# Designing a minibinder against ferrous iron transport protein A

The binder covers a surface of *Streptomyces* ferrous iron transport protein A made of several strands, their loops and a short helix. Hydrophobic side chains lie there among positively charged arginines.

Target sequence: MTADEQQLCAVRVRARDLVLVRGLWCEVTSLRLDRYPTGGAVVVLGFTAGRPLRVPAHRLVRVVRR

Starting binder, a helical protein of 91 residues: GASKAERREARKIKKRIHKYEDKLFALFRRLNRVERAGAATDSRGIKRAARKAIRKIQRQIDRIANKVKRLYRQLDRALPGAAEEMTRDAD

Predicted starting complex, target first:
Amino acid sequence: MTADEQQLCAVRVRARDLVLVRGLWCEVTSLRLDRYPTGGAVVVLGFTAGRPLRVPAHRLVRVVRR
Amino acid sequence: GASKAERREARKIKKRIHKYEDKLFALFRRLNRVERAGAATDSRGIKRAARKAIRKIQRQIDRIANKVKRLYRQLDRALPGAAEEMTRDAD
Repeated sequence: MTADEQQLCAVRVRARDLVLVRGLWCEVTSLRLDRYPTGGAVVVLGFTAGRPLRVPAHRLVRVVRR
Repeated sequence: GASKAERREARKIKKRIHKYEDKLFALFRRLNRVERAGAATDSRGIKRAARKAIRKIQRQIDRIANKVKRLYRQLDRALPGAAEEMTRDAD
């Protein structure tokens, strides 16, 4: 069983990807682009469990795509 | 602290970041439209065309996202802390 881990800008994450969040691999169920009050772009990742994660759109995140 | 020249450079970088991030929003709107069009049809030809368009848009998003990433690095070099200030959530 082989996992293909890669680093992607948060804006490239897709539904069903696994994203590493505070030491846990979480499955993404939704992704939307929003804006910080100060103007920067933010990606809002929704997961099967737990709180949504807000990540700067340009930030690299660790992703496993199945 | 920061000199007048440093603050001026940071402002120019911030404007460039906003320009490219506006392009990301436009690309995301286009991506969502193409995804809906592909989902709304039973035509295998149209679904294939939609998947091809989606891959092209995703490549554009990646290219722009990388430019924005580099600009945020430049911003922090020019004015430490500025990148965090621009990506701060509301309280």

Every structure and binding outcome here is a computational prediction, not a measurement. Substitutions are always in the binder, and each candidate is built on the best design so far and compared with it.

## 1. H18I+E21R

The predicted verdict on H18I+E21R is much weaker binding. In helix 1, H18 touches target G39, while E21 lies against target A41 and hydrogen-bonds to its backbone. The variant has no reliable pose. Placing arginine near target R35 may cause repulsion, though neither substitution is tested alone.

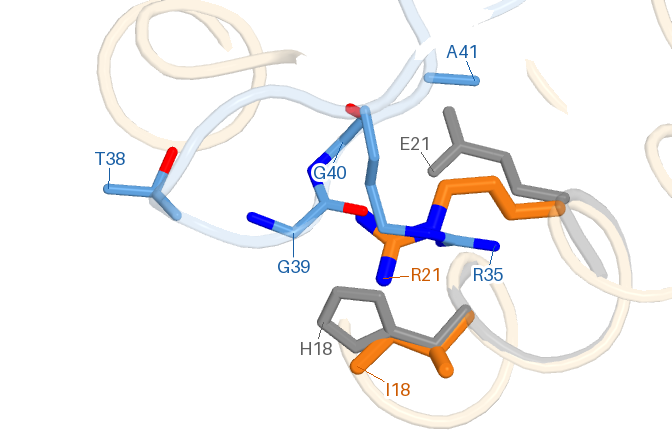
H18I+E21R overlaid on the earlier pose near target R35, G39 and A41, with old side chains gray, new ones orange and target residues blue. Only one of the repeated predictions is pictured each time, with dashes for its possible hydrogen bonds; a bond that most other predictions lack is treated as absent in the text.

## 2. A26P+K69V+A90S

Predicted binding strength for A26P+K69V+A90S is higher. In helix 2, K69 rests on target L60, whereas valine meets target C9 and H58, plausibly a better fit for a compact hydrophobic group. Position 26 stays off the target, and position 90 still only grazes target P37. Binder E21 gains a salt bridge to target R35. All three substitutions carry forward.

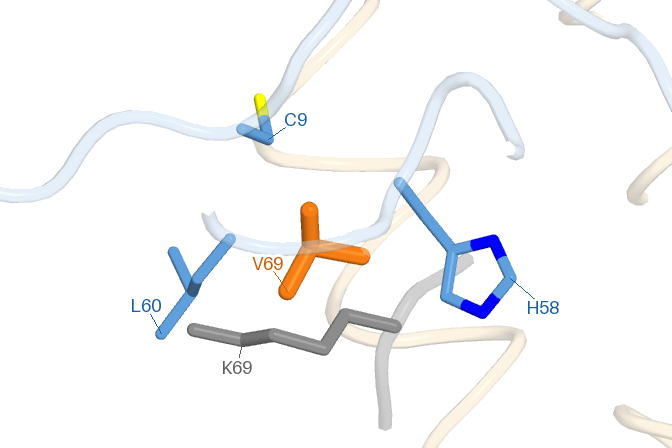
K69V beside target C9, H58 and L60.

## 3. D22H+F25L+D89G

For D22H+F25L+D89G, the computed call is much worse. F25 spans target L33, D34 and R35, but leucine reaches only L33. Target R35 loses its salt bridges with binder D22 and E21, and glycine in the tail gives up the D89 bridge to target R54. Lost coverage and lost charge pairing could both matter.

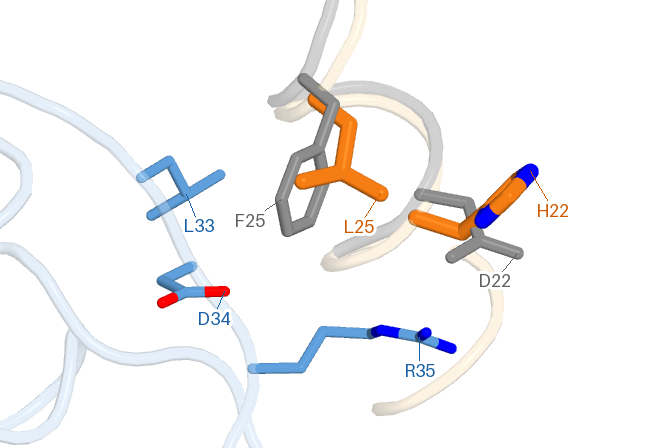
D22H+F25L beside target L33, D34 and R35.

## 4. F25I+Y72F

With F25I+Y72F, modelled binding deteriorates sharply. Before, F25 covers the target's L33 strand and Y72 leans on target H58; afterwards, no dependable pose emerges. Y72F removes only a hydroxyl, so trading a flat ring for branched isoleucine seems the likelier cause.

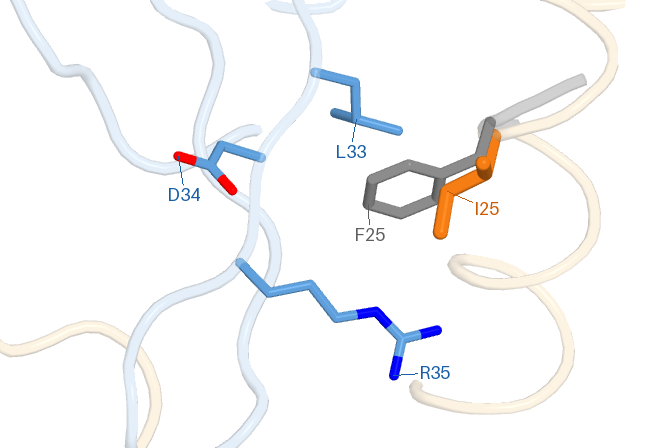
F25I beside target L33, D34 and R35.

## 5. E21R+N32Q+A65E

Per the model, E21R+N32Q+A65E greatly impairs recognition. E21 pairs with target R35, N32 hydrogen-bonds to the backbone of target L31, and A65 sits against target R12. The variant cannot be placed with confidence. Charge reversal at 21 is again a suspect, although glutamate may also crowd position 65.

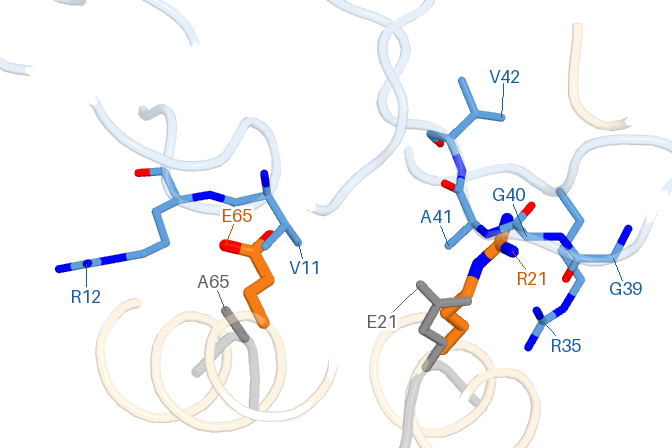
E21R+A65E overlaid on the earlier pose near target R12, R35 and A41.

## 6. N32I+T87F

The N32I+T87F variant is expected to bind about equally well. In helix 3, T87 touches target Y36 and P56, and phenylalanine extends this to G40, V42 and H58. However, isoleucine cannot make the side-chain hydrogen bond to target L31, and binder D89 loses its bridge to target R54. Gains and losses may cancel, and neither substitution is kept.

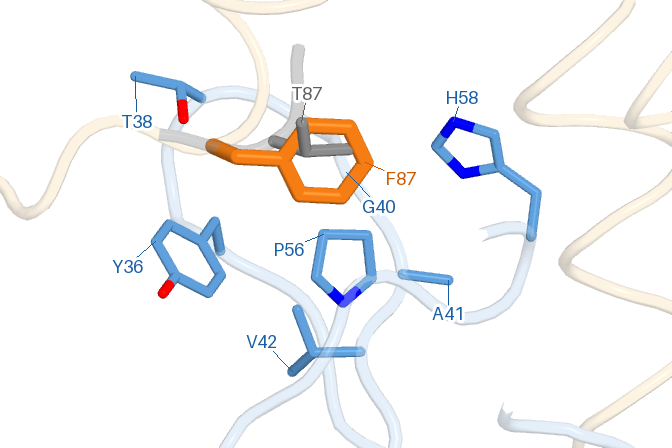
T87F among target Y36, G40, V42, P56 and H58.

## 7. H18F+R63K+R88Q

The predicted verdict on H18F+R63K+R88Q is little change. H18, which now hydrogen-bonds to target R35, becomes a ring resting on target G39. Position 88 loses its backbone bond to target T38, and position 63 stays off the interface. The bridge from binder E21 to target R35 also goes, apparently without much cost here. Nothing carries forward.

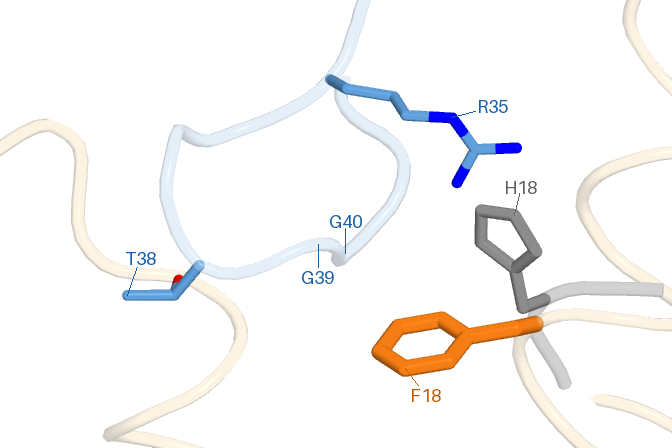
H18F near target R35 and G39.

## 8. H18R+A78V

Computed binding strength for H18R+A78V is higher. Arginine keeps contact with target R35 but replaces a hydrogen bond with a close approach of like charges. Position 78, in helix 2, makes no lasting target contact either way. These contacts do not explain the gain. Both substitutions carry forward.

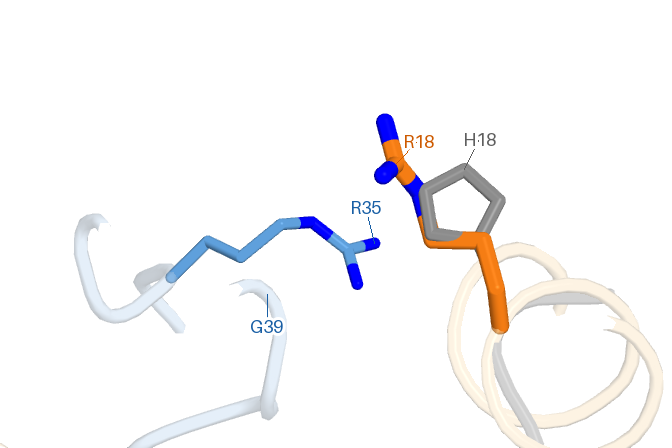
H18R near target R35 and G39.

## 9. F25S+M86Q

For F25S+M86Q, the predicted call is much worse. Small, polar serine hardly reaches target L33 and leaves D34 and R35 uncovered. Glutamine retains the backbone bonds from position 86 to target T38 and G40, though binder R88 loses its own to T38. The missing ring is the more probable cause.

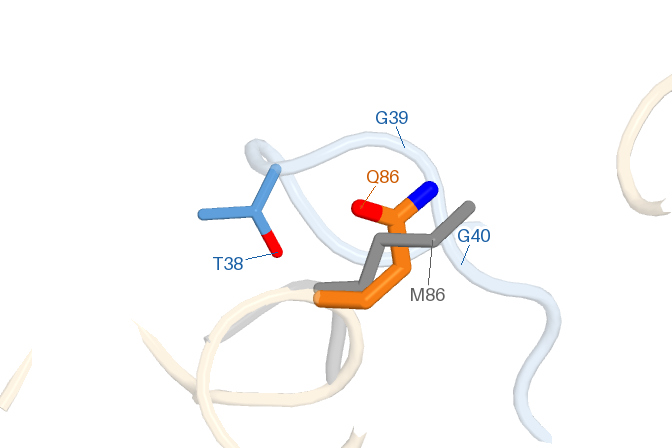
M86Q beside target T38, G39 and G40.

## 10. A65G+T87E

With A65G+T87E, modelled binding stays about level. Glycine gives up contact with target R12. Glutamate at 87 keeps touching target P56, hydrogen-bonds to H58 and, through its backbone, to Y36, and forms a salt bridge with R59. Meanwhile, backbone bonds from binder E85 to target T38 and binder M86 to target G40 disappear, perhaps offsetting these gains. Neither substitution is kept.

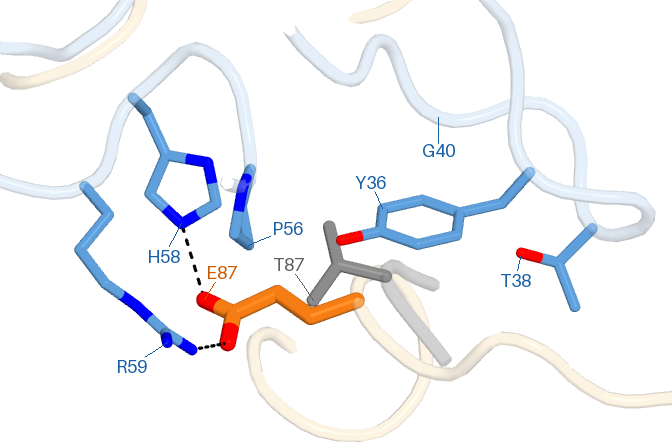
T87E among target Y36, P56, H58 and R59.

## 11. D22P+N32Q+V68L

Per the model, D22P+N32Q+V68L severely weakens recognition. Proline removes the D22 salt bridge to target R35 and may distort helix 1. Glutamine hydrogen-bonds to the backbone of target L31, which N32 only brushes at this stage, and position 68 remains marginal to target H58. D22P therefore looks most responsible.

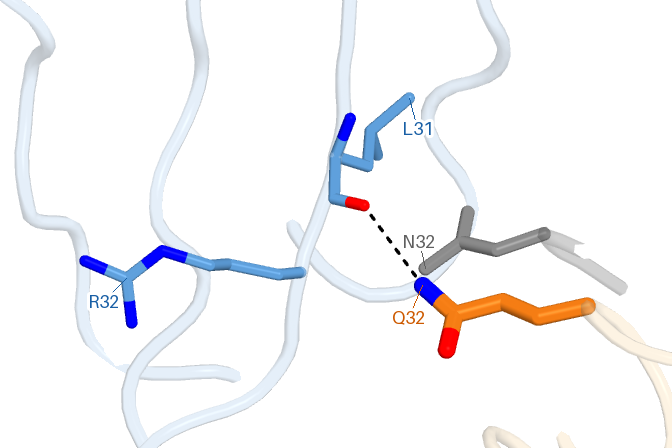
N32Q beside target L31 and R32.

## 12. R18N+F28V

The R18N+F28V variant is expected to bind better. Neutral asparagine removes the like-charge encounter with target R35, and position 18 now makes a backbone hydrogen bond to that residue. F28 touches target V11, R32 and L33, whereas the smaller valine settles on L31 and L33. Either charge relief or a closer fit could help, and both substitutions carry forward.

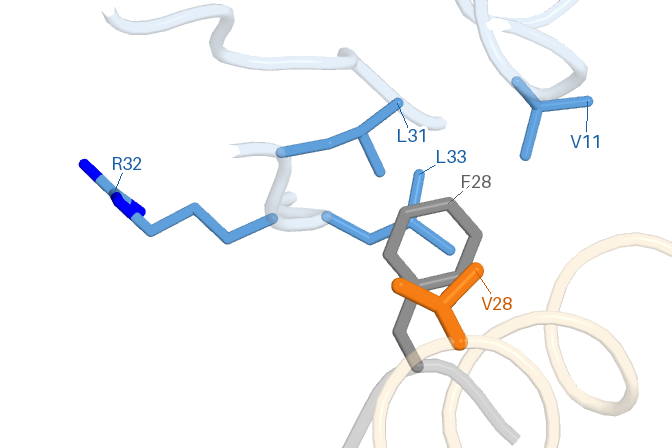
F28V among target V11, L31, R32 and L33.

## 13. E85F+M86H+R88H

The predicted verdict on E85F+M86H+R88H is weaker binding. All three positions keep their backbone bonds to target T38. Like methionine, H86 also lies against target G39 and G40, and it adds a hydrogen bond to the T38 backbone. The contacts leave the decline unexplained.

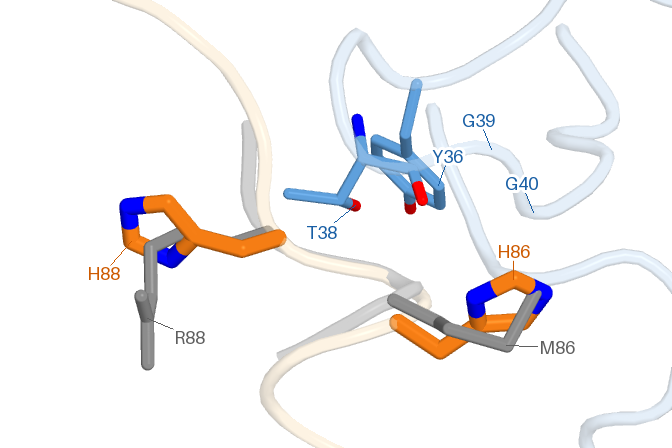
M86H+R88H beside target T38, G39 and G40.

## 14. E21G+D62Y

Predicted binding strength for E21G+D62Y is far lower. Glycine loses the E21 salt bridge to target R35 and hydrogen bond to A41. In helix 2, tyrosine still touches target R12 but cannot reproduce the D62 salt bridge. Removing acids from both helices probably suits this arginine-rich surface poorly.

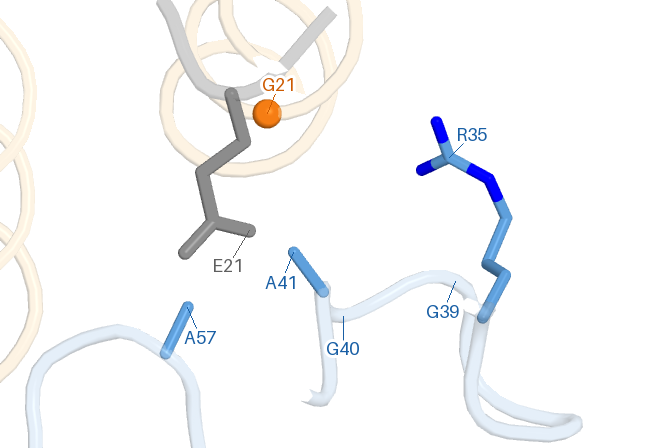
E21G near target R35 and A41.

## 15. F25Y+I61A

For F25Y+I61A, the computed call is much worse. Tyrosine preserves the ring's contacts and adds a hydrogen bond to the backbone of target D34. Alanine, however, loses the I61 contact with target V11, and binder E21 no longer pairs with target R35. Lost hydrophobic contact may be the cause, but the added hydroxyl cannot be ruled out.

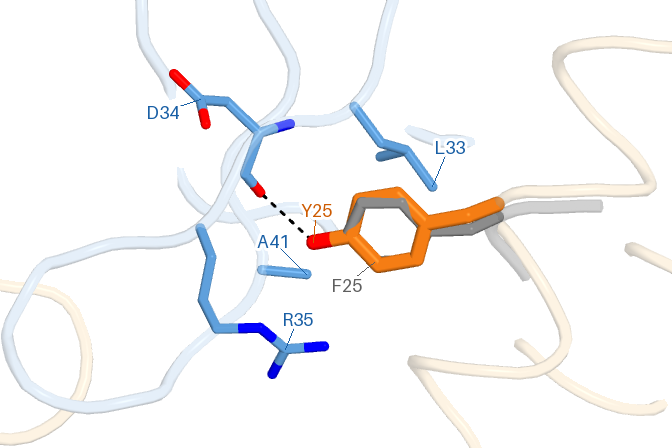
F25Y beside target L33, D34 and R35.

## 16. E21L+I54S

With E21L+I54S, modelled binding drops steeply. Leucine lies against target G40 and A41 but makes neither the R35 salt bridge nor the A41 hydrogen bond. Serine loses the faint contact of I54 with target R14. The pose shifts, taking binder L24 and I61 off target V11, which suggests that E21 helps position the binder.

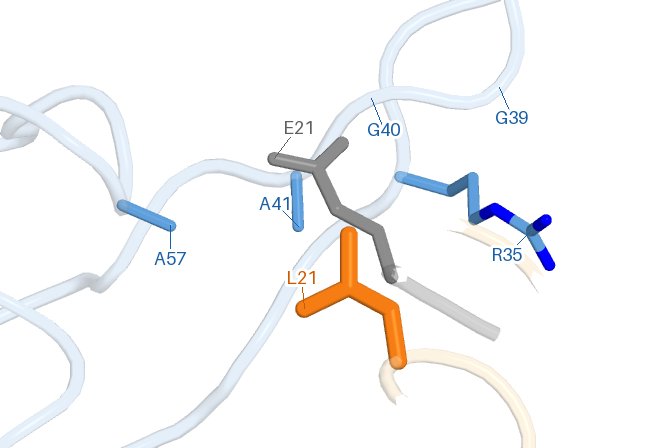
E21L near target R35, G40 and A41.

## 17. D22L+L24F

Per the model, D22L+L24F impairs recognition. Phenylalanine keeps the L24 contact with target V11 and also reaches A57. Leucine at 22 makes no lasting target contact, and both binder salt bridges to target R35 vanish. The extra hydrophobic contact apparently does not compensate.

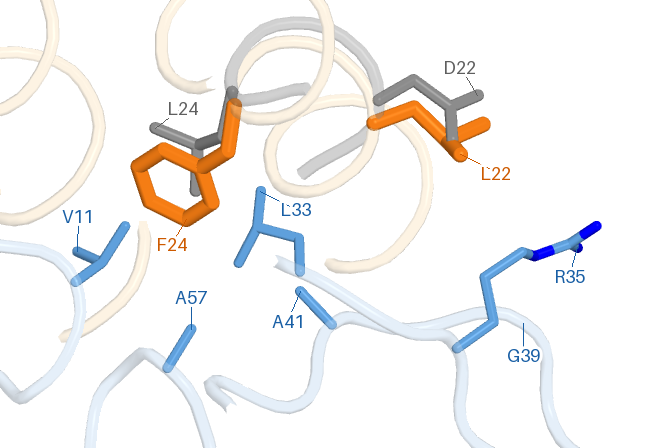
D22L+L24F near target V11, R35 and A57.

## What this target wants

The best design overall is candidate 12, which differs from the start by H18N+A26P+F28V+K69V+A78V+A90S. It is predicted to bind far better than the start, with a confidently modelled interface.

Final binder: GASKAERREARKIKKRINKYEDKLFPLVRRLNRVERAGAATDSRGIKRAARKAIRKIQRQIDRIANKVVRLYRQLDRVLPGAAEEMTRDSD

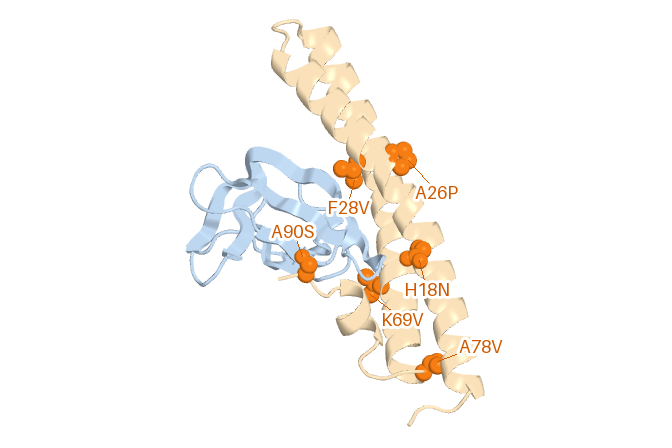
The final complex, with the target pale blue, the binder pale orange and side chains that differ from the start as orange spheres.

The predictions favor acidic side chains facing the target's arginines: binder E21 and D22 at R35, D62 at R12, and D89 at R54. E21 also hydrogen-bonds to the backbone of target A41. Nearby position 18 accepts varied side chains, with neutral asparagine in the best design.

They also favor hydrophobic coverage: binder F25 over target L33, D34 and R35, a compact V28 on L31 and L33, and L24 and I61 on V11. Binder residues 85, 86 and 88 hold the target's T38 loop through backbone bonds, while position 87 tolerates aromatic or acidic replacements.

The predictions argue against replacing binder E21, D22 or F25, shrinking I61, or introducing rings at 85, 86 and 88 together. Since every substitution comes with others, these preferences are inferences, best supported where different replacements at one position repeatedly accompany weaker predicted binding.